User: The target is large ribosomal subunit protein uL2: MGRVIRGQRKGAGSVFKAHVKHRKGAAKLRHIDFAERHGYIKGIVKDIIHDPGRGAPLAKVMFRDPYRFKKRTELFIAAEGIHTGQFIYCGKKAQLNIGNVLPVGTMPEGTIVCCLEEKPGDRGKLARASGNYATVISHNPETKKSRVKLPSGSKKVISSANRAVVGVVAGGGRIDKPILKAGRAYHKYKAKRNCWPRVRGVAMNPVEHPFGGGNHQHIGKPSTIRRDAPAGRKVGLIAARRTGRLRGTKTVQDKEN

The starting minibinder is: DLEEWYEEFMEVLNRLRDLFEERYGDDEDNEEKWDALMRRLEEYIRQGISLEEIYERLRRELQ

A model of the two together, with the target as the first chain:
């Protein structure tokens, strides 16, 4: 009879809760309003800050209220190349410059964007990780839809009214550098949540994990498991339809200079 | 049409805000002056004055 496995314990939270105490807030586009639908609103980048647990820097952008003499600060994911003191324009009539926020329908084909809305007014959901971007592929004016290529390589049709930030998310190149040391991994995950180091189930005793035990580190049973398996047993390749490569060996793509 | 009027209105509002800030700065102590400017804008709209003429009248007040 086994103990409750680590995966089951993570559902209760406790020591597995995200380390959010020092996070700087949710990074979102402005709520869509009359000014953005019919013109533009001007803001100024006040500060570029680090958000713990995020690779991309954030920008504090101060906008003026479109009618009242008030200022509101928004927290954006910073596009590569913006700086403090730079003006940011948001809206249908904004120019196509790095850091500005526009509906994708106003952008020419081939435009590189980030922080792209998935639904109109959701304030930016796609292409938010450091160095990521989406590309505007084409527009259909009759249906008011636009086709975009996401960072995954997937193509998606979205409303032309969905907004995006022009440019690439800052902080690129982060994934190209190997961590190399346990110390760097420790500090990386300290800002996120309690998930490191990860002990493999085959390295555990039988009471701790379904793959544990034996004189050698191996699974000792099929790696696949049915979808309705009980909690604590449901590990490995859950509800796998098959295993192995679906399309043979993948061709390595050479990069030219 | 109405959509074109809204777009022109936003353009006028943005241009007036830039001029206001050029003259008075962005100090919140100037809110009353801005509110007065906006009341004049609304009155001119009620009178049926074109947005271009409204901008010209209010621009002169800000210079």
């Amino acid at each position: 009879m086994g103990r409750v496995i680590r995966g089951q314990r993570k559902g209760a939270g406790s020591v597995f809760k995200a380390h959010v105490k020092h996070r700087k807030g949710a990074a979102k586009l402005r709520h869509i309003d009359f000014a953005e639908r019919h013109g533009y609103i001007k803001g100024i980048v006040k500060d570029i800050i680090h958000d713990p647990g995020r690779g991309a820097p954030l920008a504090k952008v101060m906008f003026r209220d479109p009618y009242r003499f008030k200022k509101r600060t928004e927290l954006f994911i910073a596009a590569e190349g913006i700086h403090t003191g730079q003006f940011i324009y948001c809206g249908k009539k904004a120019q196509l410059n790095i850091g500005n926020v526009l509906p994708v329908g106003t952008m020419p084909e081939g435009t590189i964007v980030c922080c792209l809305e998935e639904k109109p007014g959701d304030r930016g959901k796609l292409a938010r990780a450091s160095g990521n971007y989406a590309t505007v592929i084409s527009h259909n004016p009759e249906t008011k839809k636009s086709r975009v290529k996401l960072p995954s390589g997937s193509k998606k049709v979205i409303s032309s009214a969905n907004r995006a930030v022009v440019g690439v998310v800052a902080g690129g190149g982060r994934i190209d550098k190997p961590i190399l040391k346990a110390g760097r991994a420790y500090h990386k995950y300290k800002a996120k949540r309690n998930c490191w180091p990860r002990v493999r189930g085959v390295a555990m005793n039988p009471v701790e994990h379904p793959f544990g035990g034996g004189n050698h580190q191996h699974i000792g049973k099929p790696s696949t498991i049915r979808r309705d398996a009980p909690a604590g047993r449901k590990v490995g390749l859950i509800a796998a339809r098959r295993t192995g490569r679906l399309r043979g060996t993948k061709t390595v793509q050479d990069k030219e200079n | 049409d109405l959509e074109e009027w809204y777009e022109e209105f936003m353009e006028v509002l943005n241009r007036l805000r830039d001029l206001f800030e050029e003259r008075y700065g962005d100090d919140e102590d100037n809110e009353e002056k801005w509110d007065a400017l906006m009341r004049r804008l609304e009155e001119y709209i009620r009178q049926g004055i074109s947005l271009e003429e409204i901008y010209e009248r209010l621009r002169r007040e800000l210079q």

Expert: Every structure and effect on binding here comes from computation, not experiment.

User: Binder Met10 rests against target Phe34, Ala35, His38 and Gly39, while binder Arg17 touches target Arg64 and Phe69 and hydrogen-bonds to Asp65's backbone. Is binding preserved, improved or reduced following p.Met10Ile with p.Arg17Gln?

Expert: Reduced, by prediction, so the starting design remains the reference. The mutant has no reliable placement on the target, and neither replacement can be blamed alone.

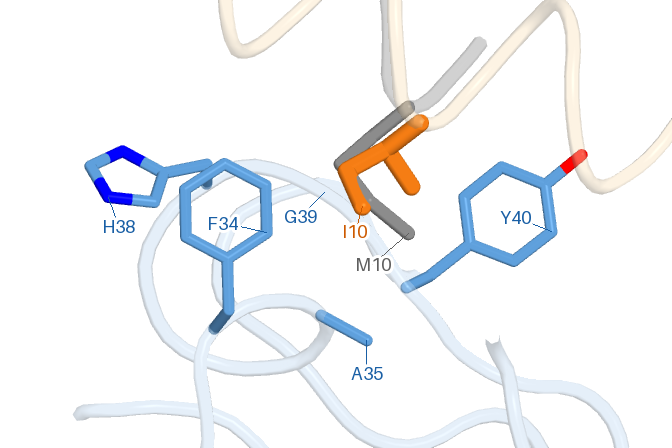
The p.Met10Ile site by target Phe34 and His38, with the old side chain gray, the new orange and target residues blue. Each close-up shows one of several predicted models, with close polar atoms joined by dashes; the text follows the consensus of the predictions, so the two can differ.

User: Binder Glu7 forms salt bridges with target Lys92 and Lys93, and binder Asn14 hydrogen-bonds to target Tyr40's backbone. Does binding get worse or better with p.Glu7Trp plus p.Asn14Val?

Expert: Worse, the prediction suggests. No dependable complex emerges, but neither new side chain could keep those polar contacts, which may explain it.

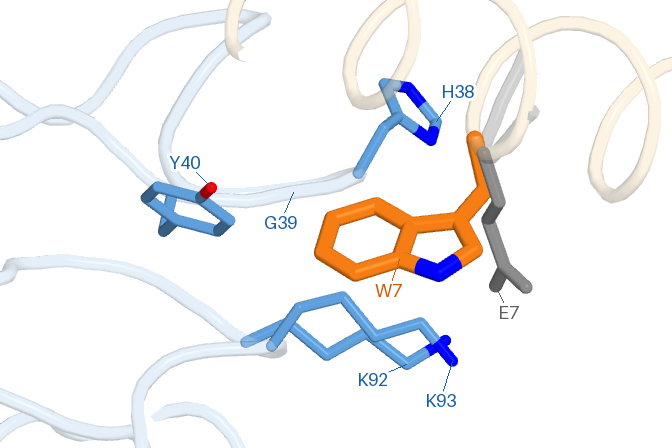
The p.Glu7Trp site, overlaid on the reference pose, near target Lys92 and Lys93.

User: Should I prioritize p.Met10Tyr, where the methionine lies against target Phe34, Ala35, His38 and Gly39?

Expert: Yes; predicted binding rises, and this becomes the reference. Tyr10 keeps those contacts and also touches and hydrogen-bonds to target Tyr67, so its ring probably fills the site better. Binder Glu11, Asn14 and Glu21 gain polar contacts with target Tyr40, Arg64 and Lys71, respectively.

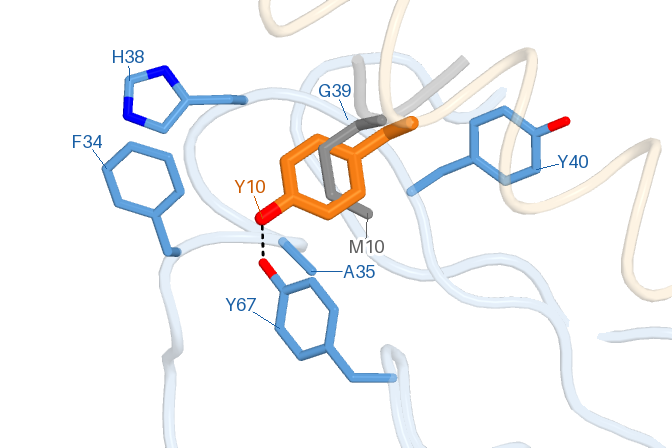
The p.Met10Tyr replacement among target Phe34, His38 and Tyr67.

User: Given that hydrogen bond from binder Tyr10 to target Tyr67, does the p.Tyr10Trp mutant bind more tightly than the reference?

Expert: No, about as tightly in the model, so Tyr10 stays. Tryptophan covers the same patch but touches target Pro66 instead of Tyr67, and binder Asn14 and Arg17 each lose a hydrogen bond. Its larger ring may offset those losses.

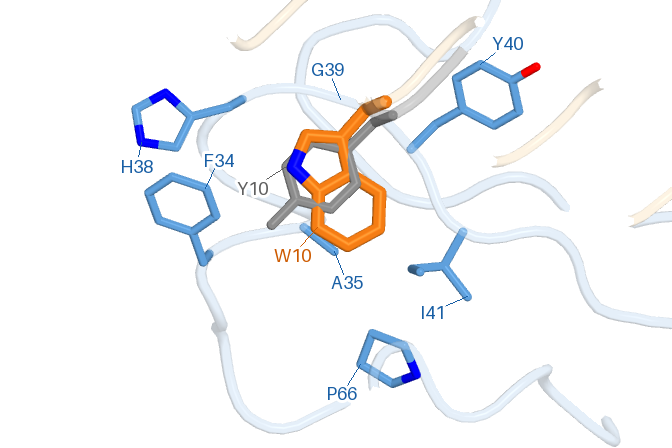
The p.Tyr10Trp replacement beside target Phe34, His38 and Pro66.

User: Binder Asn30, in the second helix, only grazes target Phe69. Does p.Asn30His tighten or loosen the modelled complex?

Expert: It loosens the modelled complex greatly, leaving no trustworthy pose. So slight a contact doesn't explain that, though a bulkier ring might crowd target Phe69.

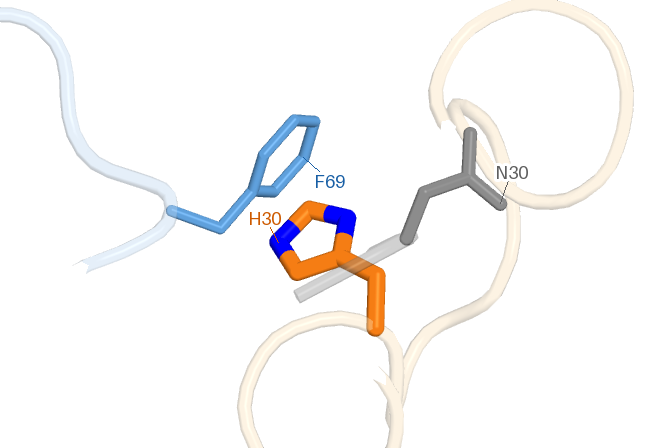
The p.Asn30His replacement next to target Phe69.

User: Binder Glu7 pairs with target Lys92 and Lys93; binder Trp34 lies against target Arg68 and Phe69 and hydrogen-bonds to Tyr67's backbone. Is binding preserved, improved or reduced following p.Glu7Asp with p.Trp34Tyr?

Expert: Predicted binding is roughly preserved, and the reference stands. Asp7 keeps the salt bridge to target Lys92 and trades Lys93 for a hydrogen bond to His38. Tyr34 touches target Tyr67, Arg68 and Phe69 and bonds to Pro66's backbone. Retaining an acid and an aromatic ring probably suffices.

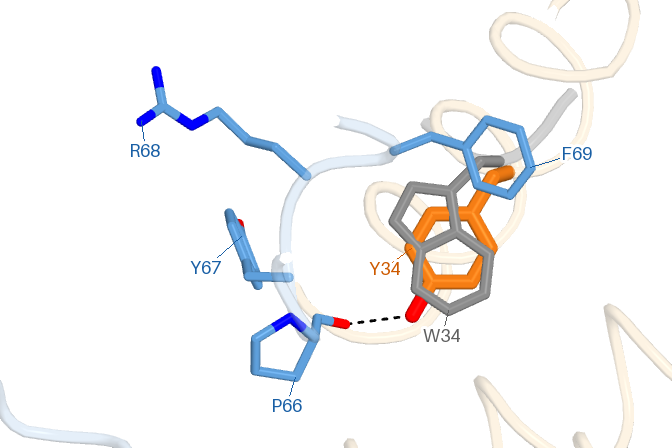
The p.Trp34Tyr replacement along target Pro66 to Phe69.

User: Binder Arg17 touches target Phe69 and the like-charged Arg64, and hydrogen-bonds to the target backbone at Asp65 and Arg68. Should I prioritize p.Arg17Phe?

Expert: No; predicted binding falls steeply, and the mutant cannot be placed reliably. Phenylalanine's side chain cannot donate those hydrogen bonds, which likely matter more than relieving charge repulsion.

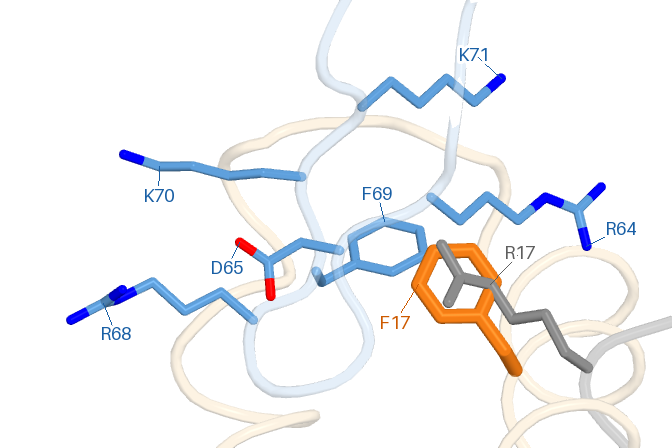
The p.Arg17Phe replacement near target Arg64, Asp65, Arg68 and Phe69.

User: Binder Glu8 has no lasting contact with the target. Does the p.Glu8Leu mutant bind more tightly than the reference?

Expert: Yes, more tightly by prediction, making it the new reference. Leu8 has no lasting contact either, so the interface doesn't explain the gain. Leucine may stabilize the first helix in a stretch crowded with acids.

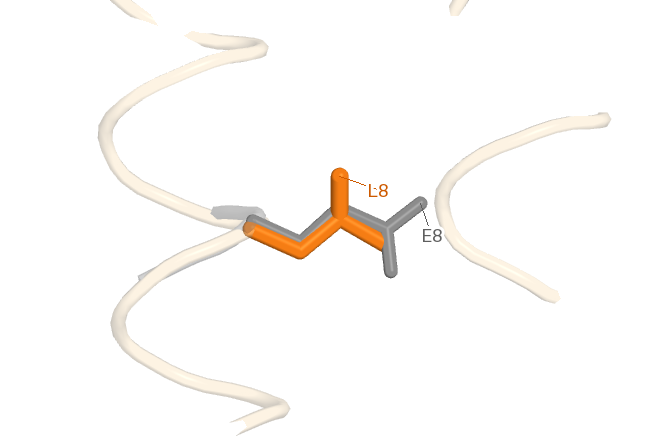
The p.Glu8Leu replacement, with no target residue close enough to draw.

User: Glu28, in the binder's loop, brushes target Phe69, Lys70 and Lys71. Does p.Glu28Tyr tighten or loosen the complex?

Expert: It loosens the computed complex. Tyr28 finds no consistent partner. Despite some new packing elsewhere, binder Tyr10 loses target Tyr67, and binder Arg17 loses a hydrogen bond to target Lys70's backbone. Those shifts, or removing an acid near two lysines, may be responsible.

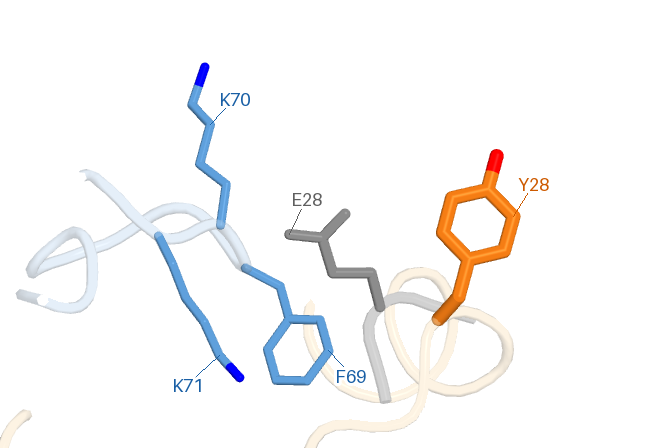
The p.Glu28Tyr replacement with target Phe69, Lys70 and Lys71.

User: Binder Phe20 and Glu21 both touch target Phe69, and Glu21 forms salt bridges with target Arg64 and Lys71. Is binding preserved, improved or reduced following p.Phe20Tyr with p.Glu21Lys?

Expert: Greatly reduced in the prediction, with no credible pose. Putting lysine between two positive residues is a plausible cause, though the added hydroxyl could also contribute.

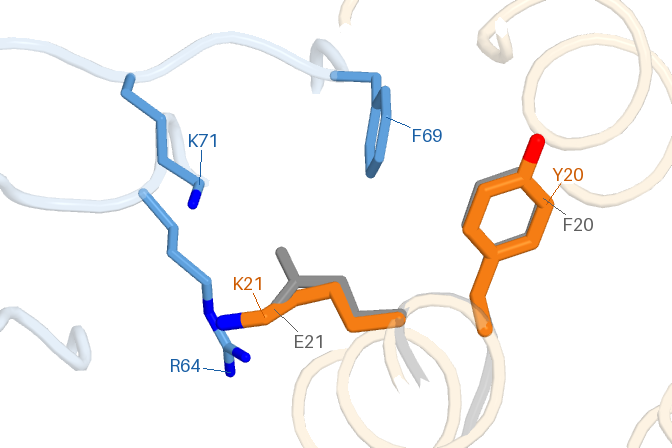
The p.Glu21Lys and p.Phe20Tyr replacements, overlaid on the reference pose, by target Arg64, Phe69 and Lys71.

User: Binder Asn30 skims target Phe69, and binder Glu42 has no persistent target contact in the reference. Does binding get worse or better with p.Asn30Ala plus p.Glu42Tyr?

Expert: Better, according to the model, and both join the reference. Ala30 sits against target Phe69 and Tyr42 grazes target Tyr67, although binder Asp26 loses its salt bridge to target Lys71. A small residue may suit position 30, consistent with the histidine result, but the two contributions can't be separated.

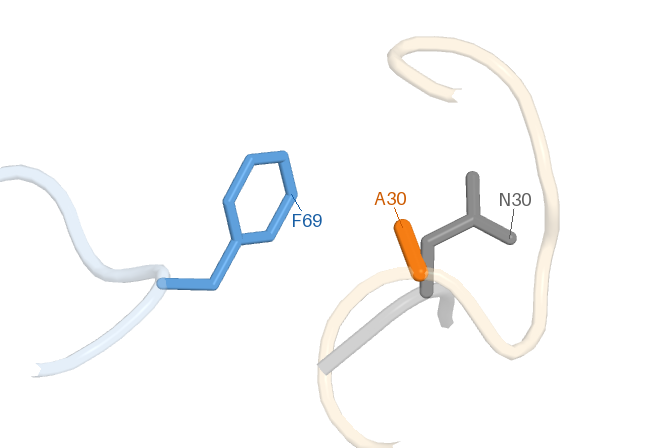
The p.Asn30Ala replacement next to target Phe69.

User: Binder Glu3 pairs with target Lys92, and binder Arg17 still bonds to the target backbone at Asp65 and Arg68. Should I prioritize p.Glu3His with p.Arg17Leu?

Expert: No; expected binding drops sharply, and the bound arrangement is uncertain. Losing arginine's hydrogen bonds would fit the phenylalanine result, but losing the salt bridge may matter too.

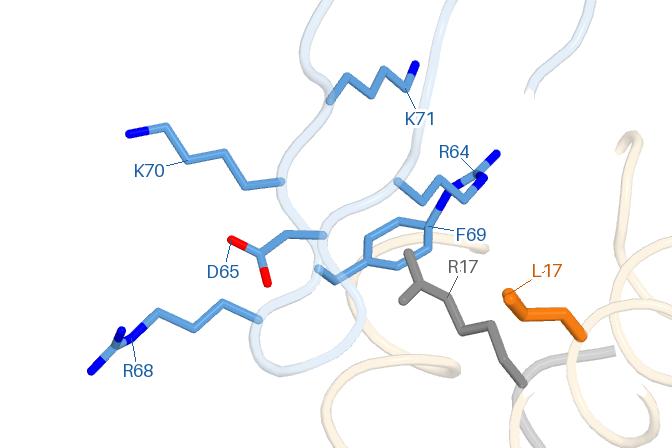
The p.Arg17Leu replacement near target Arg64, Asp65 and Phe69.

User: Binder Trp34 leans on target Arg68 and Phe69 and bonds to Tyr67's backbone. With p.Trp34Tyr alone, does the mutant bind more tightly than the reference?

Expert: No, about as tightly by prediction, so Trp34 stays. Tyr34 keeps the packing without the hydrogen bond, suggesting that the aromatic surface is what counts.

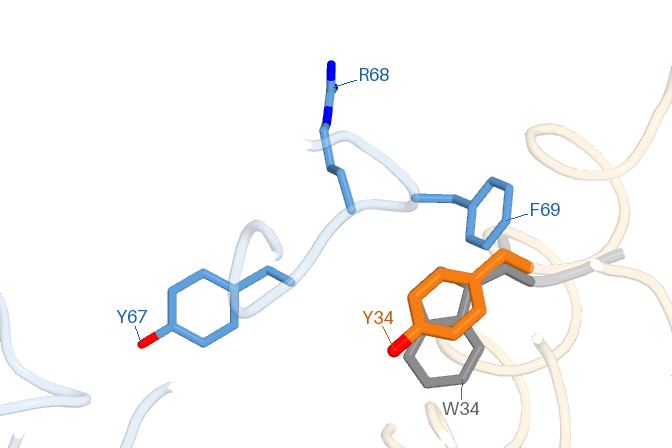
The p.Trp34Tyr replacement beside target Tyr67, Arg68 and Phe69.

User: Binder Tyr10 bridges the target's Phe34 patch and Tyr67, while binder Arg17 holds the target backbone at Asp65 and Arg68. Does p.Tyr10Ile with p.Arg17Tyr tighten or loosen the complex?

Expert: It loosens the modelled complex severely. Ile10 keeps target Phe34, Ala35 and Gly39 but misses His38 and Tyr67. Tyr17 touches target Arg64, Phe69 and Lys71 without the backbone bonds. Shorter reach at one site and lost hydrogen bonds at the other may both contribute.

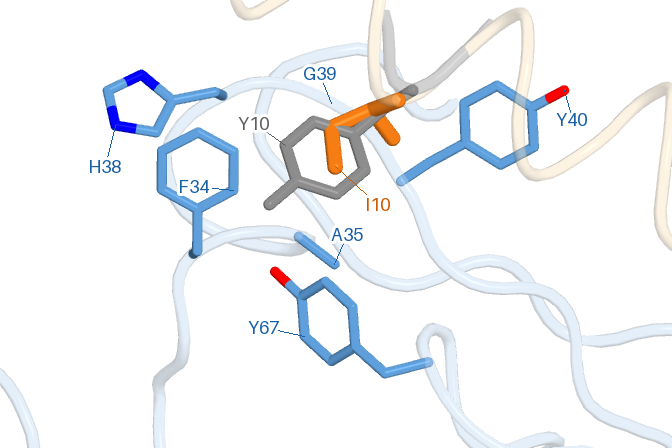
The p.Tyr10Ile replacement among target Phe34, His38 and Tyr67.

User: Binder Glu7 pairs with target Lys92 and Lys93, and binder Leu13 rests on target Tyr67. Does binding get worse or better with p.Glu7Leu plus p.Leu13Val?

Expert: Much worse, the model predicts. Leu7 touches target Tyr40 and Lys93 without salt bridges, Val13 only brushes target Pro66, and binder Tyr10 loses target Phe34 and Ala35. Lost charge pairing and poorer packing are both plausible causes.

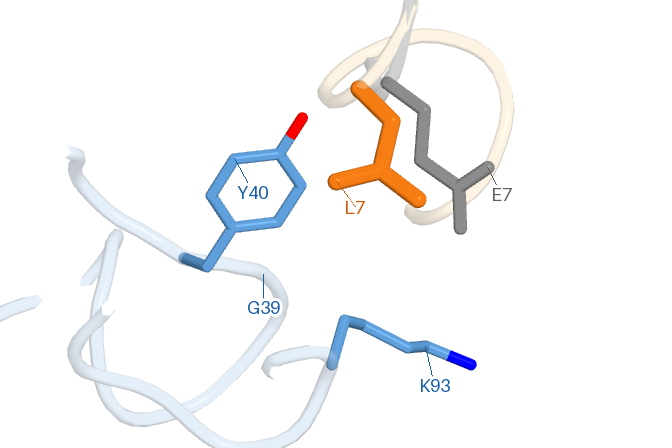
The p.Glu7Leu site, with the reference binder overlaid on the new pose, near target Tyr40 and Lys93.

User: Which design ranks best overall?

Expert: The one carrying p.Glu8Leu, p.Met10Tyr, p.Asn30Ala and p.Glu42Tyr. It has a confidently modelled interface and far better predicted binding than the start: DLEEWYELFYEVLNRLRDLFEERYGDDEDAEEKWDALMRRLYEYIRQGISLEEIYERLRRELQ

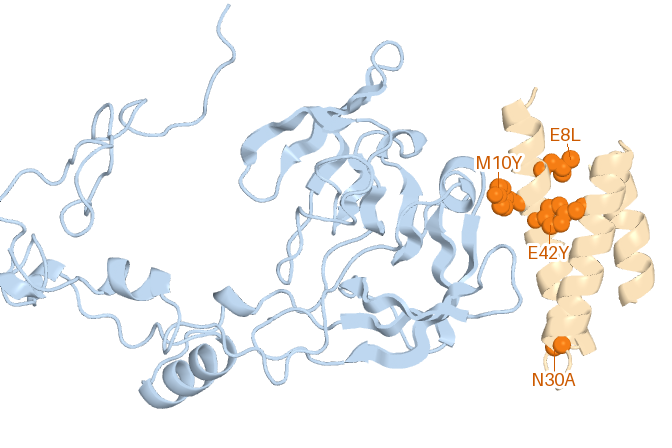
The whole final complex, with the target pale blue, the binder pale orange and side chains that differ from the start as orange spheres.

User: What does this target want from a binder?

Expert: The predictions favor a first helix that combines packing with polar contacts. Binder position 10 suits a large aromatic, tyrosine or tryptophan, against target Phe34 to Gly39. Position 17 favors arginine, probably for its hydrogen bonds to the target's loop backbone; every mutant lacking it ranks lower. Acids at binder positions 3, 7, 18 and 21 meet target Lys92, Lys93, Lys42 and Arg64, though none is tested alone.

The target's Tyr67 to Phe69 loop is best covered by binder Leu13, Phe20, tryptophan or tyrosine at 34, and probably a small residue at 30. Binder Leu8 helps without steady contact.

The predictions argue against histidine at 30, tyrosine at 28 and replacing Arg17. Less certainly, since the evidence comes from paired replacements, they disfavor smaller branched residues at 10, 13 or 14, hydrophobic residues at 7 and a positive charge at 21.